Scientist: How does a binder grip a helical surface where exposed hydrophobic side chains sit among charged ones, many of them arginines? The target is the helicase-associated domain-containing protein from Sinomonas atrocyanea, and the design is a 94-residue minibinder.

Target sequence: MNRDLHTRFGRDITGLPALRQQGEQEFAARANELSAFMRERDRAPEAAAAHDAAEARLGSWLDGQRAADRRGRLSPHRADALQGVLGRGWSSAR

Starting design: SVDFEDLMNYILDQAGSMVLRAELISPNHLELEVRVVLDGETITPLVVLTREPGDPIYELEVEDEDGNIDVYELNEKQVRETFRRLARVLKASQ

Predicted complex (target, then binder):
């Protein structure tokens, strides 16, 4: 829903279709990284990881996705992907 | 060529109440986070205008709240028209 409105906004102000989209590759990369972390550690990454900067960054990214989903701002496609990796109730923390 | 500071000031003069953030990072890099109402729904796109020095083509990006980016390539005339349309869309959102 909001994605379509942003695309329309871009067309309204430029008079053009977008040449390309960015962001879906980054989401896919983070989701793949999350999936790998879950397979290796059998837990979600934590933003507070003191000794693993990569885990902390991934955990912070995930917390952002959780917050966006709780506010109703995460696209259904992305919410479905994260539920597939983390299970039901993945966004109902904190 | 286009003066990015003039573009920023134009938007602020025309519709500053709908501008959440305006930042001229460099003479070739302008960021505007704006509030827009489309079909009764509010979105907050980030509009980024950049240019390589000496390049007749400008790059405009529209980033949604999830980090997805639509990319447009604009000549000078299209940049000026885009900013006129942006002001109009923002005024209509007030």
């Amino acid at each position: 829903m909001n994605r379509d409105l942003h695309t329309r906004f871009g067309r309204d102000i430029t008079g053009l279709p977008a040449l390309r989209q960015q962001g879906e590759q980054e989401f896919a990369a983070r989701a793949n990284e999350l999936s790998a972390f879950m397979r290796e550690r059998d837990r979600a990454p934590e933003a507070a990881a003191a000794h693993d900067a990569a885990e902390a960054r991934l955990g912070s990214w995930l917390d952002g996705q959780r917050a966006a989903d709780r506010r109703g701002r995460l696209s259904p496609h992305r919410a479905d992907a994260l539920q597939g990796v983390l299970g039901r109730g993945w966004s109902s923390a904190r | 060529s286009v003066d990015f500071e003039d573009l920023m000031n134009y938007i602020l003069d025309q519709a500053g109440s709908m501008v959440l953030r305006a930042e001229l990072i460099s003479p070739n890099h302008l960021e505007l986070e704006v509030r827009v109402v489309l079909d009764g729904e509010t979105i907050t796109p980030l509009v980024v205008l950049t240019r390589e020095p000496g390049d007749p083509i400008y790059e405009l990006e529209v980033e949604d709240e999830d980090g997805n980016i639509d990319v447009y390539e604009l000549n000078e005339k299209q940049v000026r028209e885009t900013f006129r349309r942006l002001a109009r869309v923002l005024k209509a959102s007030q």

Colleague: It has to cover the greasy groups without burying unpaired charges. At the start, the binder's sheet and second helix surround the target's Phe9 and Ile13, while its sixth strand follows the target's loop near Leu19. All structures and outcomes here come from computation, not experiment.

Scientist: Would changing the binder's proline 45 to phenylalanine give me a better binder?

Colleague: No, a worse one is predicted. Either loop residue touches the target's His6 and Phe9, but the binder's Leu38, Glu41 and Ile43 lose contacts. The larger ring may crowd its neighbors, so proline stays.

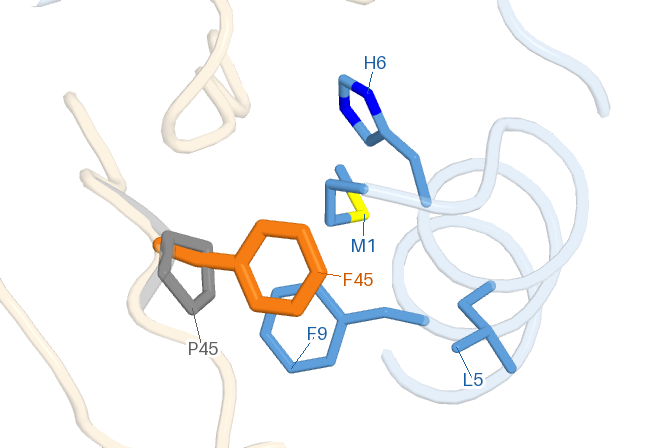
Proline 45 to phenylalanine near the target's Leu5, His6 and Phe9, with the old side chain gray, the new one orange and target residues blue. Each close-up shows one of several predicted models, with close polar atoms joined by dashes; the discussion ignores those that don't recur across predictions.

Scientist: Take isoleucine 43 to valine, glutamate 61 to tyrosine and aspartate 70 to tyrosine. True that they would impair recognition?

Colleague: True, the prediction is weaker recognition. Val43 keeps its partners, and Tyr61 finds none. On the sixth strand, Tyr70 gives up aspartate's salt bridge to the target's Arg3 and hydrogen bonds to Thr7 and Gln21, a plausible cause.

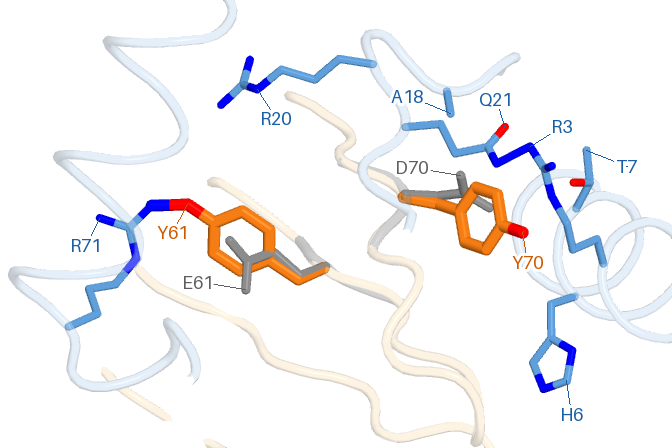
Aspartate 70 and glutamate 61 to tyrosine, with the target's Arg3, Thr7 and Gln21.

Scientist: Does aspartate 3 to serine make the binder stick better?

Colleague: No, predicted binding stays roughly where it is. Neither residue in this loop makes lasting contact with the target, and the starting design stands.

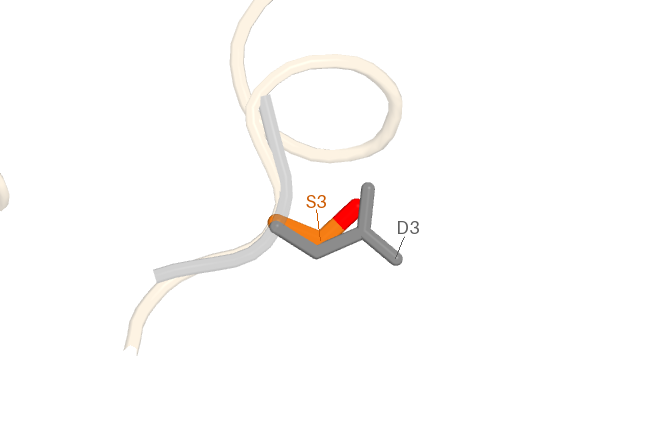
Aspartate 3 to serine, with no target residue close enough to draw.

Scientist: How does glutamate 63 to glutamine with aspartate 64 to asparagine stack up against the best design so far?

Colleague: Behind it, as modelled. Position 63, on the fifth strand, only grazes the target. Neutral Asn64 still meets the target's His6 but loses the salt bridge to Arg3, so that charge probably matters.

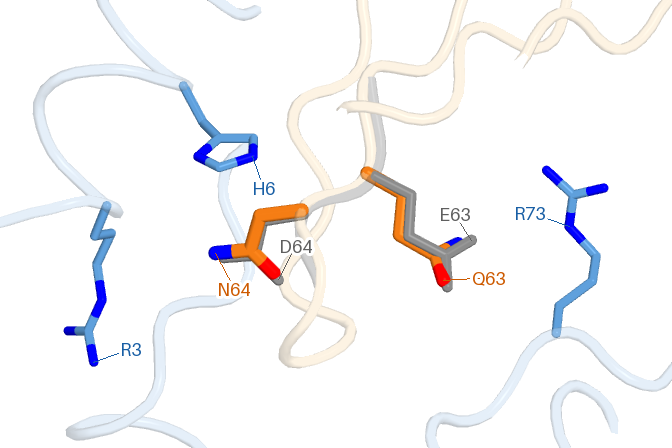
Glutamate 63 to glutamine and aspartate 64 to asparagine, near the target's Arg3, His6 and Arg73.

Scientist: What do glutamate 63 to lysine and glutamate 73 to methionine do to the complex?

Colleague: They are predicted to strengthen it, and both carry forward. Lys63 remains peripheral. On the sixth strand, Glu73 touches the target's Leu19, whereas Met73 lies against Gly64, Ala67, Ala68 and Arg71, a largely nonpolar helical patch that should suit it. The binder's Asp55 also gains salt bridges to the target's Arg70 and Arg71, and its Ile57 reaches Ala67.

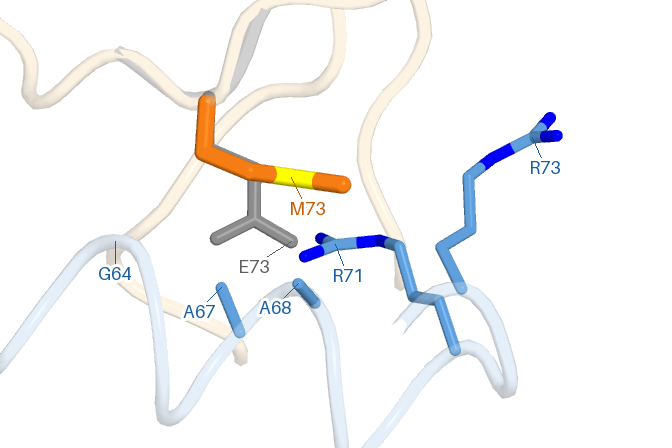
Glutamate 73 to methionine beside the target's Gly64, Ala67, Ala68 and Arg71.

Scientist: Would leucine 60 to phenylalanine with methionine 73 to glutamate give a better binder than that?

Colleague: No, a worse one is expected. Phe60 reaches from the fifth strand to the target's Ile13 and Thr14, but Glu73 retreats to Leu19, and the binder's Asp55 and Ile57 lose their hold. That suggests Met73 helps secure the helical patch.

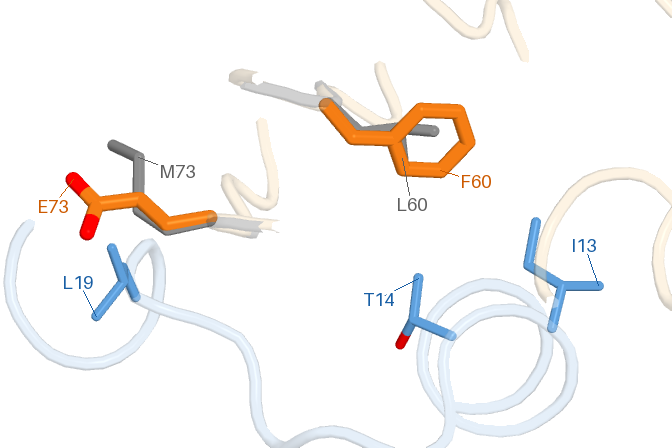
Leucine 60 to phenylalanine and methionine 73 to glutamate, with the target's Ile13, Thr14 and Leu19.

Scientist: Valine 71 to isoleucine would impair recognition. True?

Colleague: Not true; predicted recognition improves, and Ile71 is kept. Both residues hydrogen-bond backbone to backbone with the target's Leu19 and rest against its Arg73. The extra carbon may fit more snugly, though the contacts don't explain the gain.

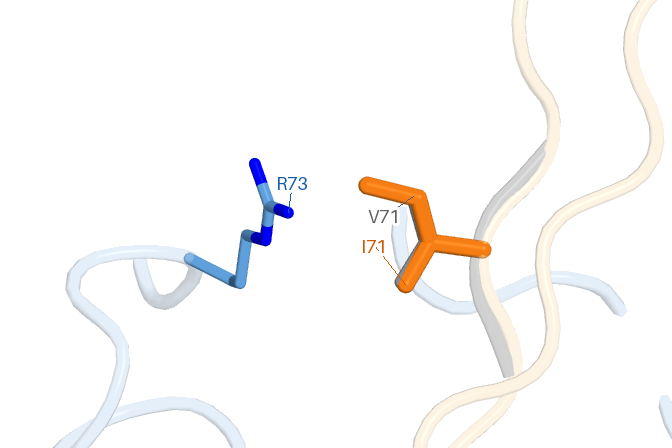
Valine 71 to isoleucine beside the target's Arg73.

Scientist: Does aspartate 55 to serine with isoleucine 57 to threonine improve binding?

Colleague: No, computed binding is far worse. This binder loop lets go, losing Asp55's salt bridges to the target's Arg70 and Arg71, along with Ile57's contact with Ala67 and backbone bond to Arg71. Small polar residues seem to supply neither the charge nor the cover needed.

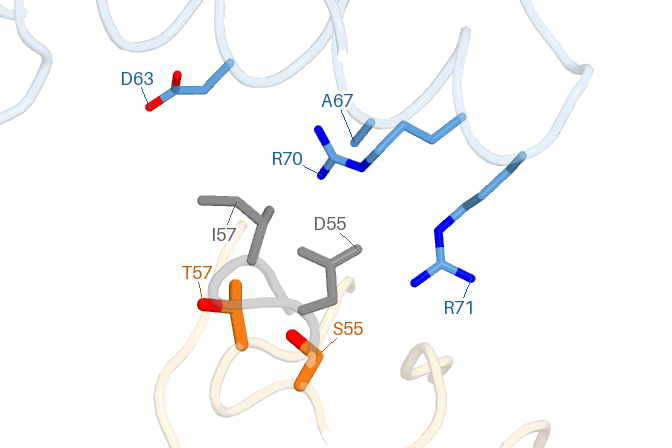
Aspartate 55 to serine and isoleucine 57 to threonine, near the target's Ala67, Arg70 and Arg71.

Scientist: Where does the mutant with aspartate 39 to glutamate and tyrosine 72 to methionine stand?

Colleague: Roughly level in the predictions, so neither mutation is kept. Glu39, in a loop, preserves the salt bridge to the target's Arg8 and adds contact with Leu5. Met72, on the sixth strand, holds the target's Thr14, Pro17 and Ala18 but loses Gly10 and Leu16.

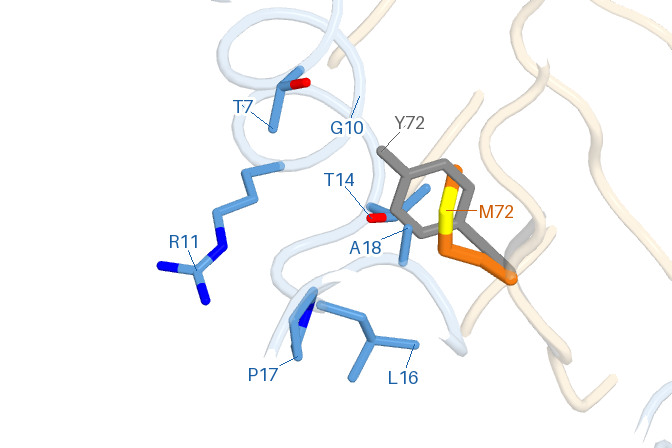
Tyrosine 72 to methionine, with the target's Gly10, Thr14, Leu16, Pro17 and Ala18.

Scientist: What is the effect of glutamate 59 to valine, glutamate 61 to tryptophan and glutamate 81 to arginine?

Colleague: A much weaker complex is predicted. The binder's helical Arg81 gains a hydrogen bond to the target's Thr14 backbone, but the fifth-strand replacements forfeit their salt bridges to its Arg73. Hydrophobic contact seems a poor substitute.

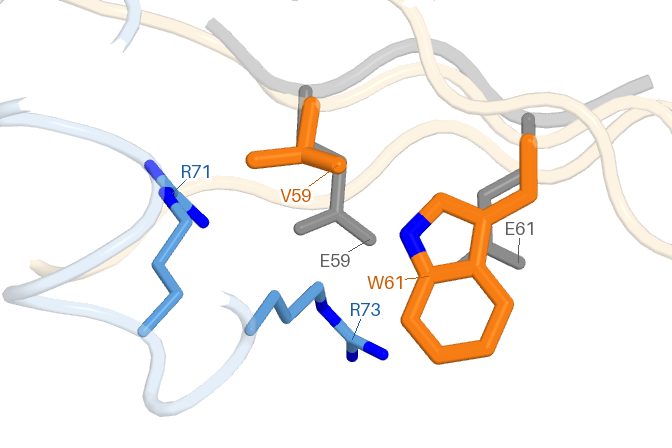
Glutamate 59 to valine and glutamate 61 to tryptophan, beside the target's Arg71 and Arg73.

Scientist: Would I get a better binder from threonine 44 to valine, glutamate 59 to leucine and glutamate 65 to tyrosine?

Colleague: No, a far worse one, by prediction. Position 44 stays marginal. Leu59 cannot pair with the target's Arg73, and Tyr65, in a loop, loses the hydrogen bond to its His6. Either loss could contribute.

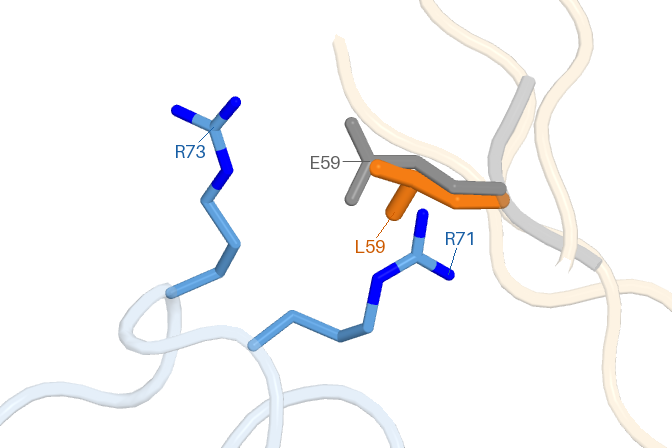
Glutamate 59 to leucine near the target's Arg71 and Arg73.

Scientist: Would glutamate 61 to glycine, tyrosine 72 to tryptophan and valine 89 to arginine impair recognition?

Colleague: No, modelled recognition improves, and all three carry forward. Trp72 covers the same target surface as tyrosine, adding hydrogen bonds to Thr14 and the backbone of Leu16 and Pro17. Arg89, on the second helix, still touches the target's Phe9 and now pairs with Asp12. These gains may outweigh Gly61's lost salt bridge to the target's Arg73, but the credit can't be divided.

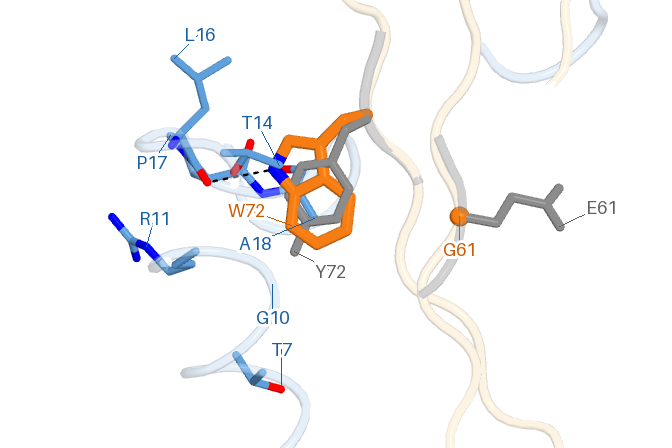
Tyrosine 72 to tryptophan and glutamate 61 to glycine, with the target's Thr14, Leu16 and Pro17.

Scientist: Do aspartate 55 to serine, tryptophan 72 to tyrosine and methionine 73 to glutamate help it stick?

Colleague: No, expected binding is far worse. Ser55 loses the target's Arg70 and Arg71, Glu73 leaves the helical patch, and Tyr72 trades tryptophan's hydrogen bonds for one to the target's Arg11 backbone. Neighboring anchors probably fail together.

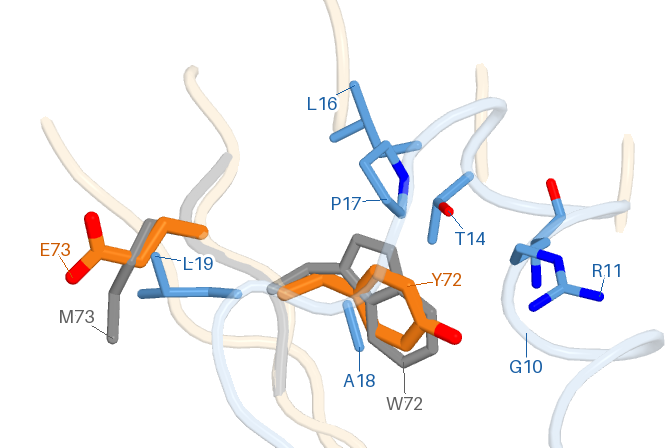
Tryptophan 72 to tyrosine and methionine 73 to glutamate, with the target's Arg11, Thr14 and Leu19.

Scientist: How do isoleucine 57 to valine, tryptophan 72 to leucine and leucine 86 to isoleucine compare with the best design so far?

Colleague: Far behind it in the predictions. Val57 keeps isoleucine's contacts. Leu72 loses the hydrogen bonds and the target's Gly10 and Pro17, while Ile86, on the second helix, slips off its Phe9. Thinner coverage is a likely cause.

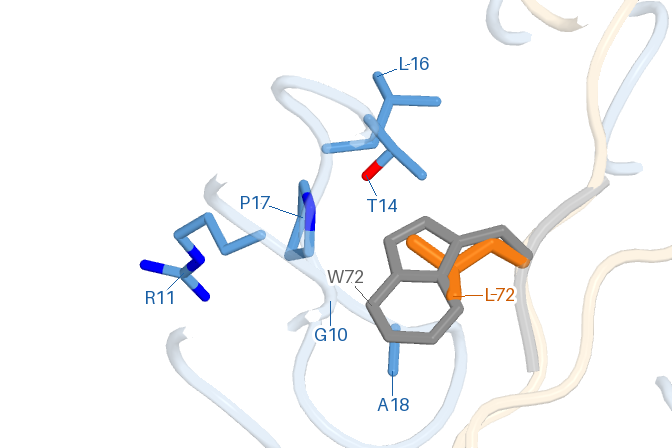
Tryptophan 72 to leucine near the target's Gly10, Thr14, Leu16 and Pro17.

Scientist: What do threonine 50 to phenylalanine and tryptophan 72 to tyrosine do to the complex's strength?

Colleague: They greatly weaken it, as computed. Position 50, on the fourth strand, only brushes the target's Arg71 either way. Tyr72 covers the same surface without tryptophan's hydrogen bonds, which points to their value, although Phe50 may share the blame.

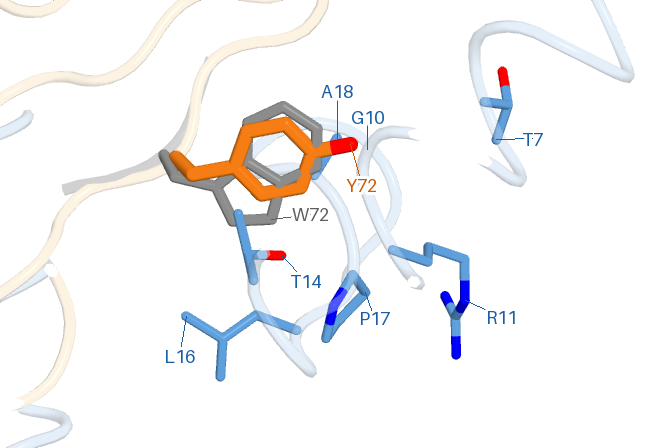
Tryptophan 72 to tyrosine beside the target's Thr14, Leu16 and Pro17.

Scientist: Would ordering aspartate 39 to phenylalanine, isoleucine 69 to tryptophan and methionine 73 to aspartate get me a better binder?

Colleague: No, the predicted binder is far worse. Trp69 gains a backbone hydrogen bond to the target's Arg3, but Phe39 loses the salt bridge to Arg8. Asp73, like glutamate, abandons the helical patch, and the binder's Asp55 again loses its arginine partners.

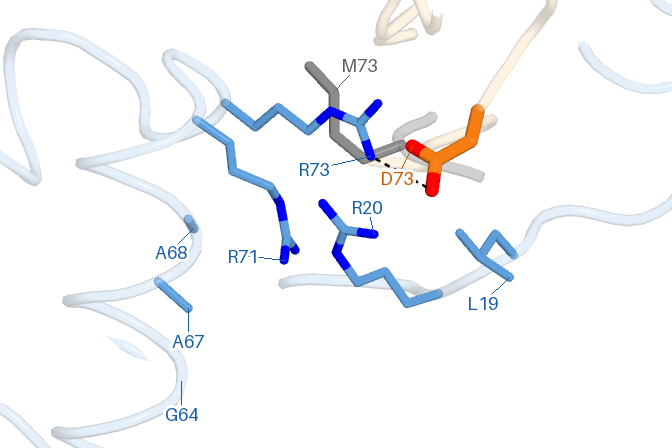
Methionine 73 to aspartate, with the target's Leu19, Ala67, Ala68 and Arg71.

Scientist: Leucine 38 to phenylalanine, methionine 73 to tryptophan and glutamate 81 to lysine would impair recognition. True?

Colleague: True, and severely in the model. Trp73 still covers the helical patch, and Lys81 stays marginal. On the second strand, Phe38 shifts from the target's Leu5 toward Arg8 and Asp12, while the binder's Val47 and Val62 lose the target's Phe9. Added bulk may disturb the fit.

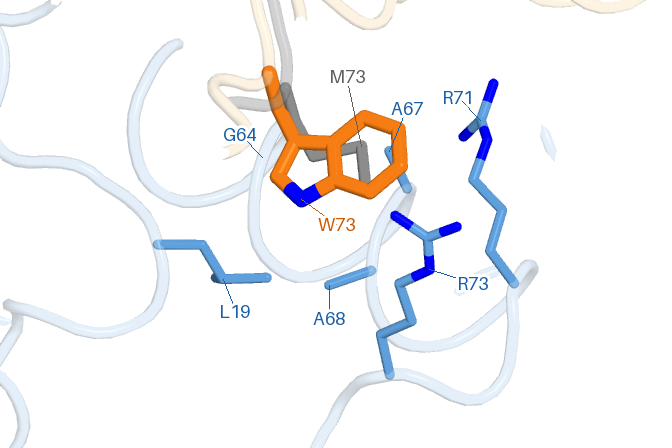
Methionine 73 to tryptophan near the target's Leu19, Gly64, Ala67 and Arg71.

Scientist: Does binding improve with isoleucine 43 to glutamate, threonine 50 to asparagine and glutamate 59 to isoleucine?

Colleague: No, it is predicted to be far worse. On the third strand, Glu43 gains a hydrogen bond to the target's His6 but puts charge against Leu5. Asn50 makes no lasting contact, and Ile59 loses the salt bridge to the target's Arg73, a plausible contributor.

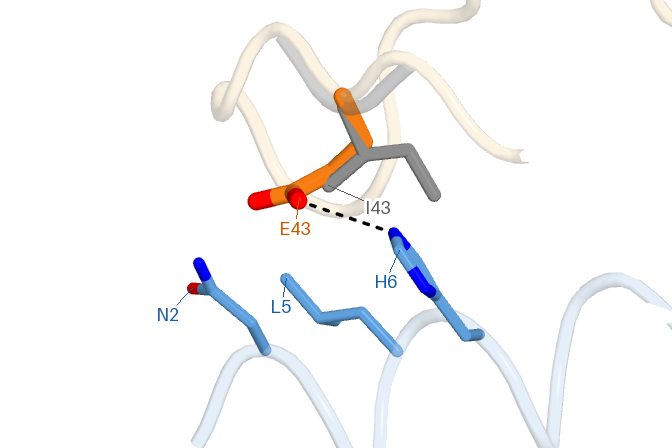
Isoleucine 43 to glutamate beside the target's Asn2, Leu5 and His6.

Scientist: Which design comes out best overall?

Colleague: The one carrying Gly61, Lys63, Ile71, Trp72, Met73 and Arg89. Its interface is confidently modelled, with predicted binding far better than at the start.

Final design: SVDFEDLMNYILDQAGSMVLRAELISPNHLELEVRVVLDGETITPLVVLTREPGDPIYELGVKDEDGNIDIWMLNEKQVRETFRRLARRLKASQ

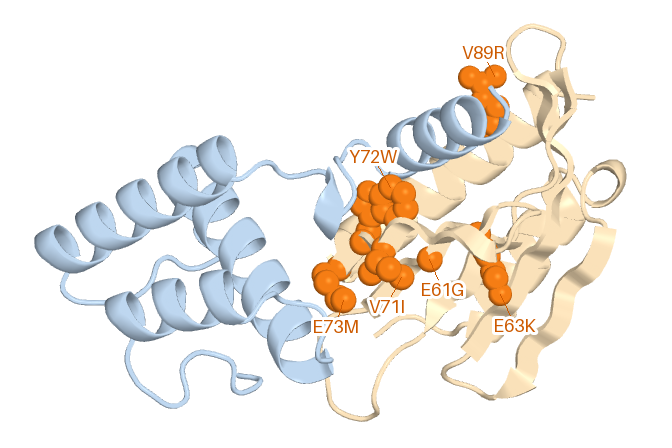
The final complex, with the target pale blue, the binder pale orange and side chains that differ from the start as orange spheres.

Scientist: So what does this target want from a binder?

Colleague: The predictions favor a close hydrophobic fit around its Leu5, Phe9 and Ile13, supplied by the binder's Leu38, Ile43, Pro45, Val47, Val62 and Leu86. Along the sixth strand they favor isoleucine at 71, a large hydrogen-bonding ring at 72 and flexible, nonpolar methionine at 73, with Ile57 alongside.

Around that core, they favor binder acids at 39 for the target's Arg8, at 55 for Arg70 and Arg71, at 59 for Arg73, and at 64 and 70 for Arg3, plus arginine at 89 for the target's Asp12. They argue against removing those charges, placing an acid at 73 or crowding the target's Phe9 with larger rings, though most of this evidence comes from mutations made together.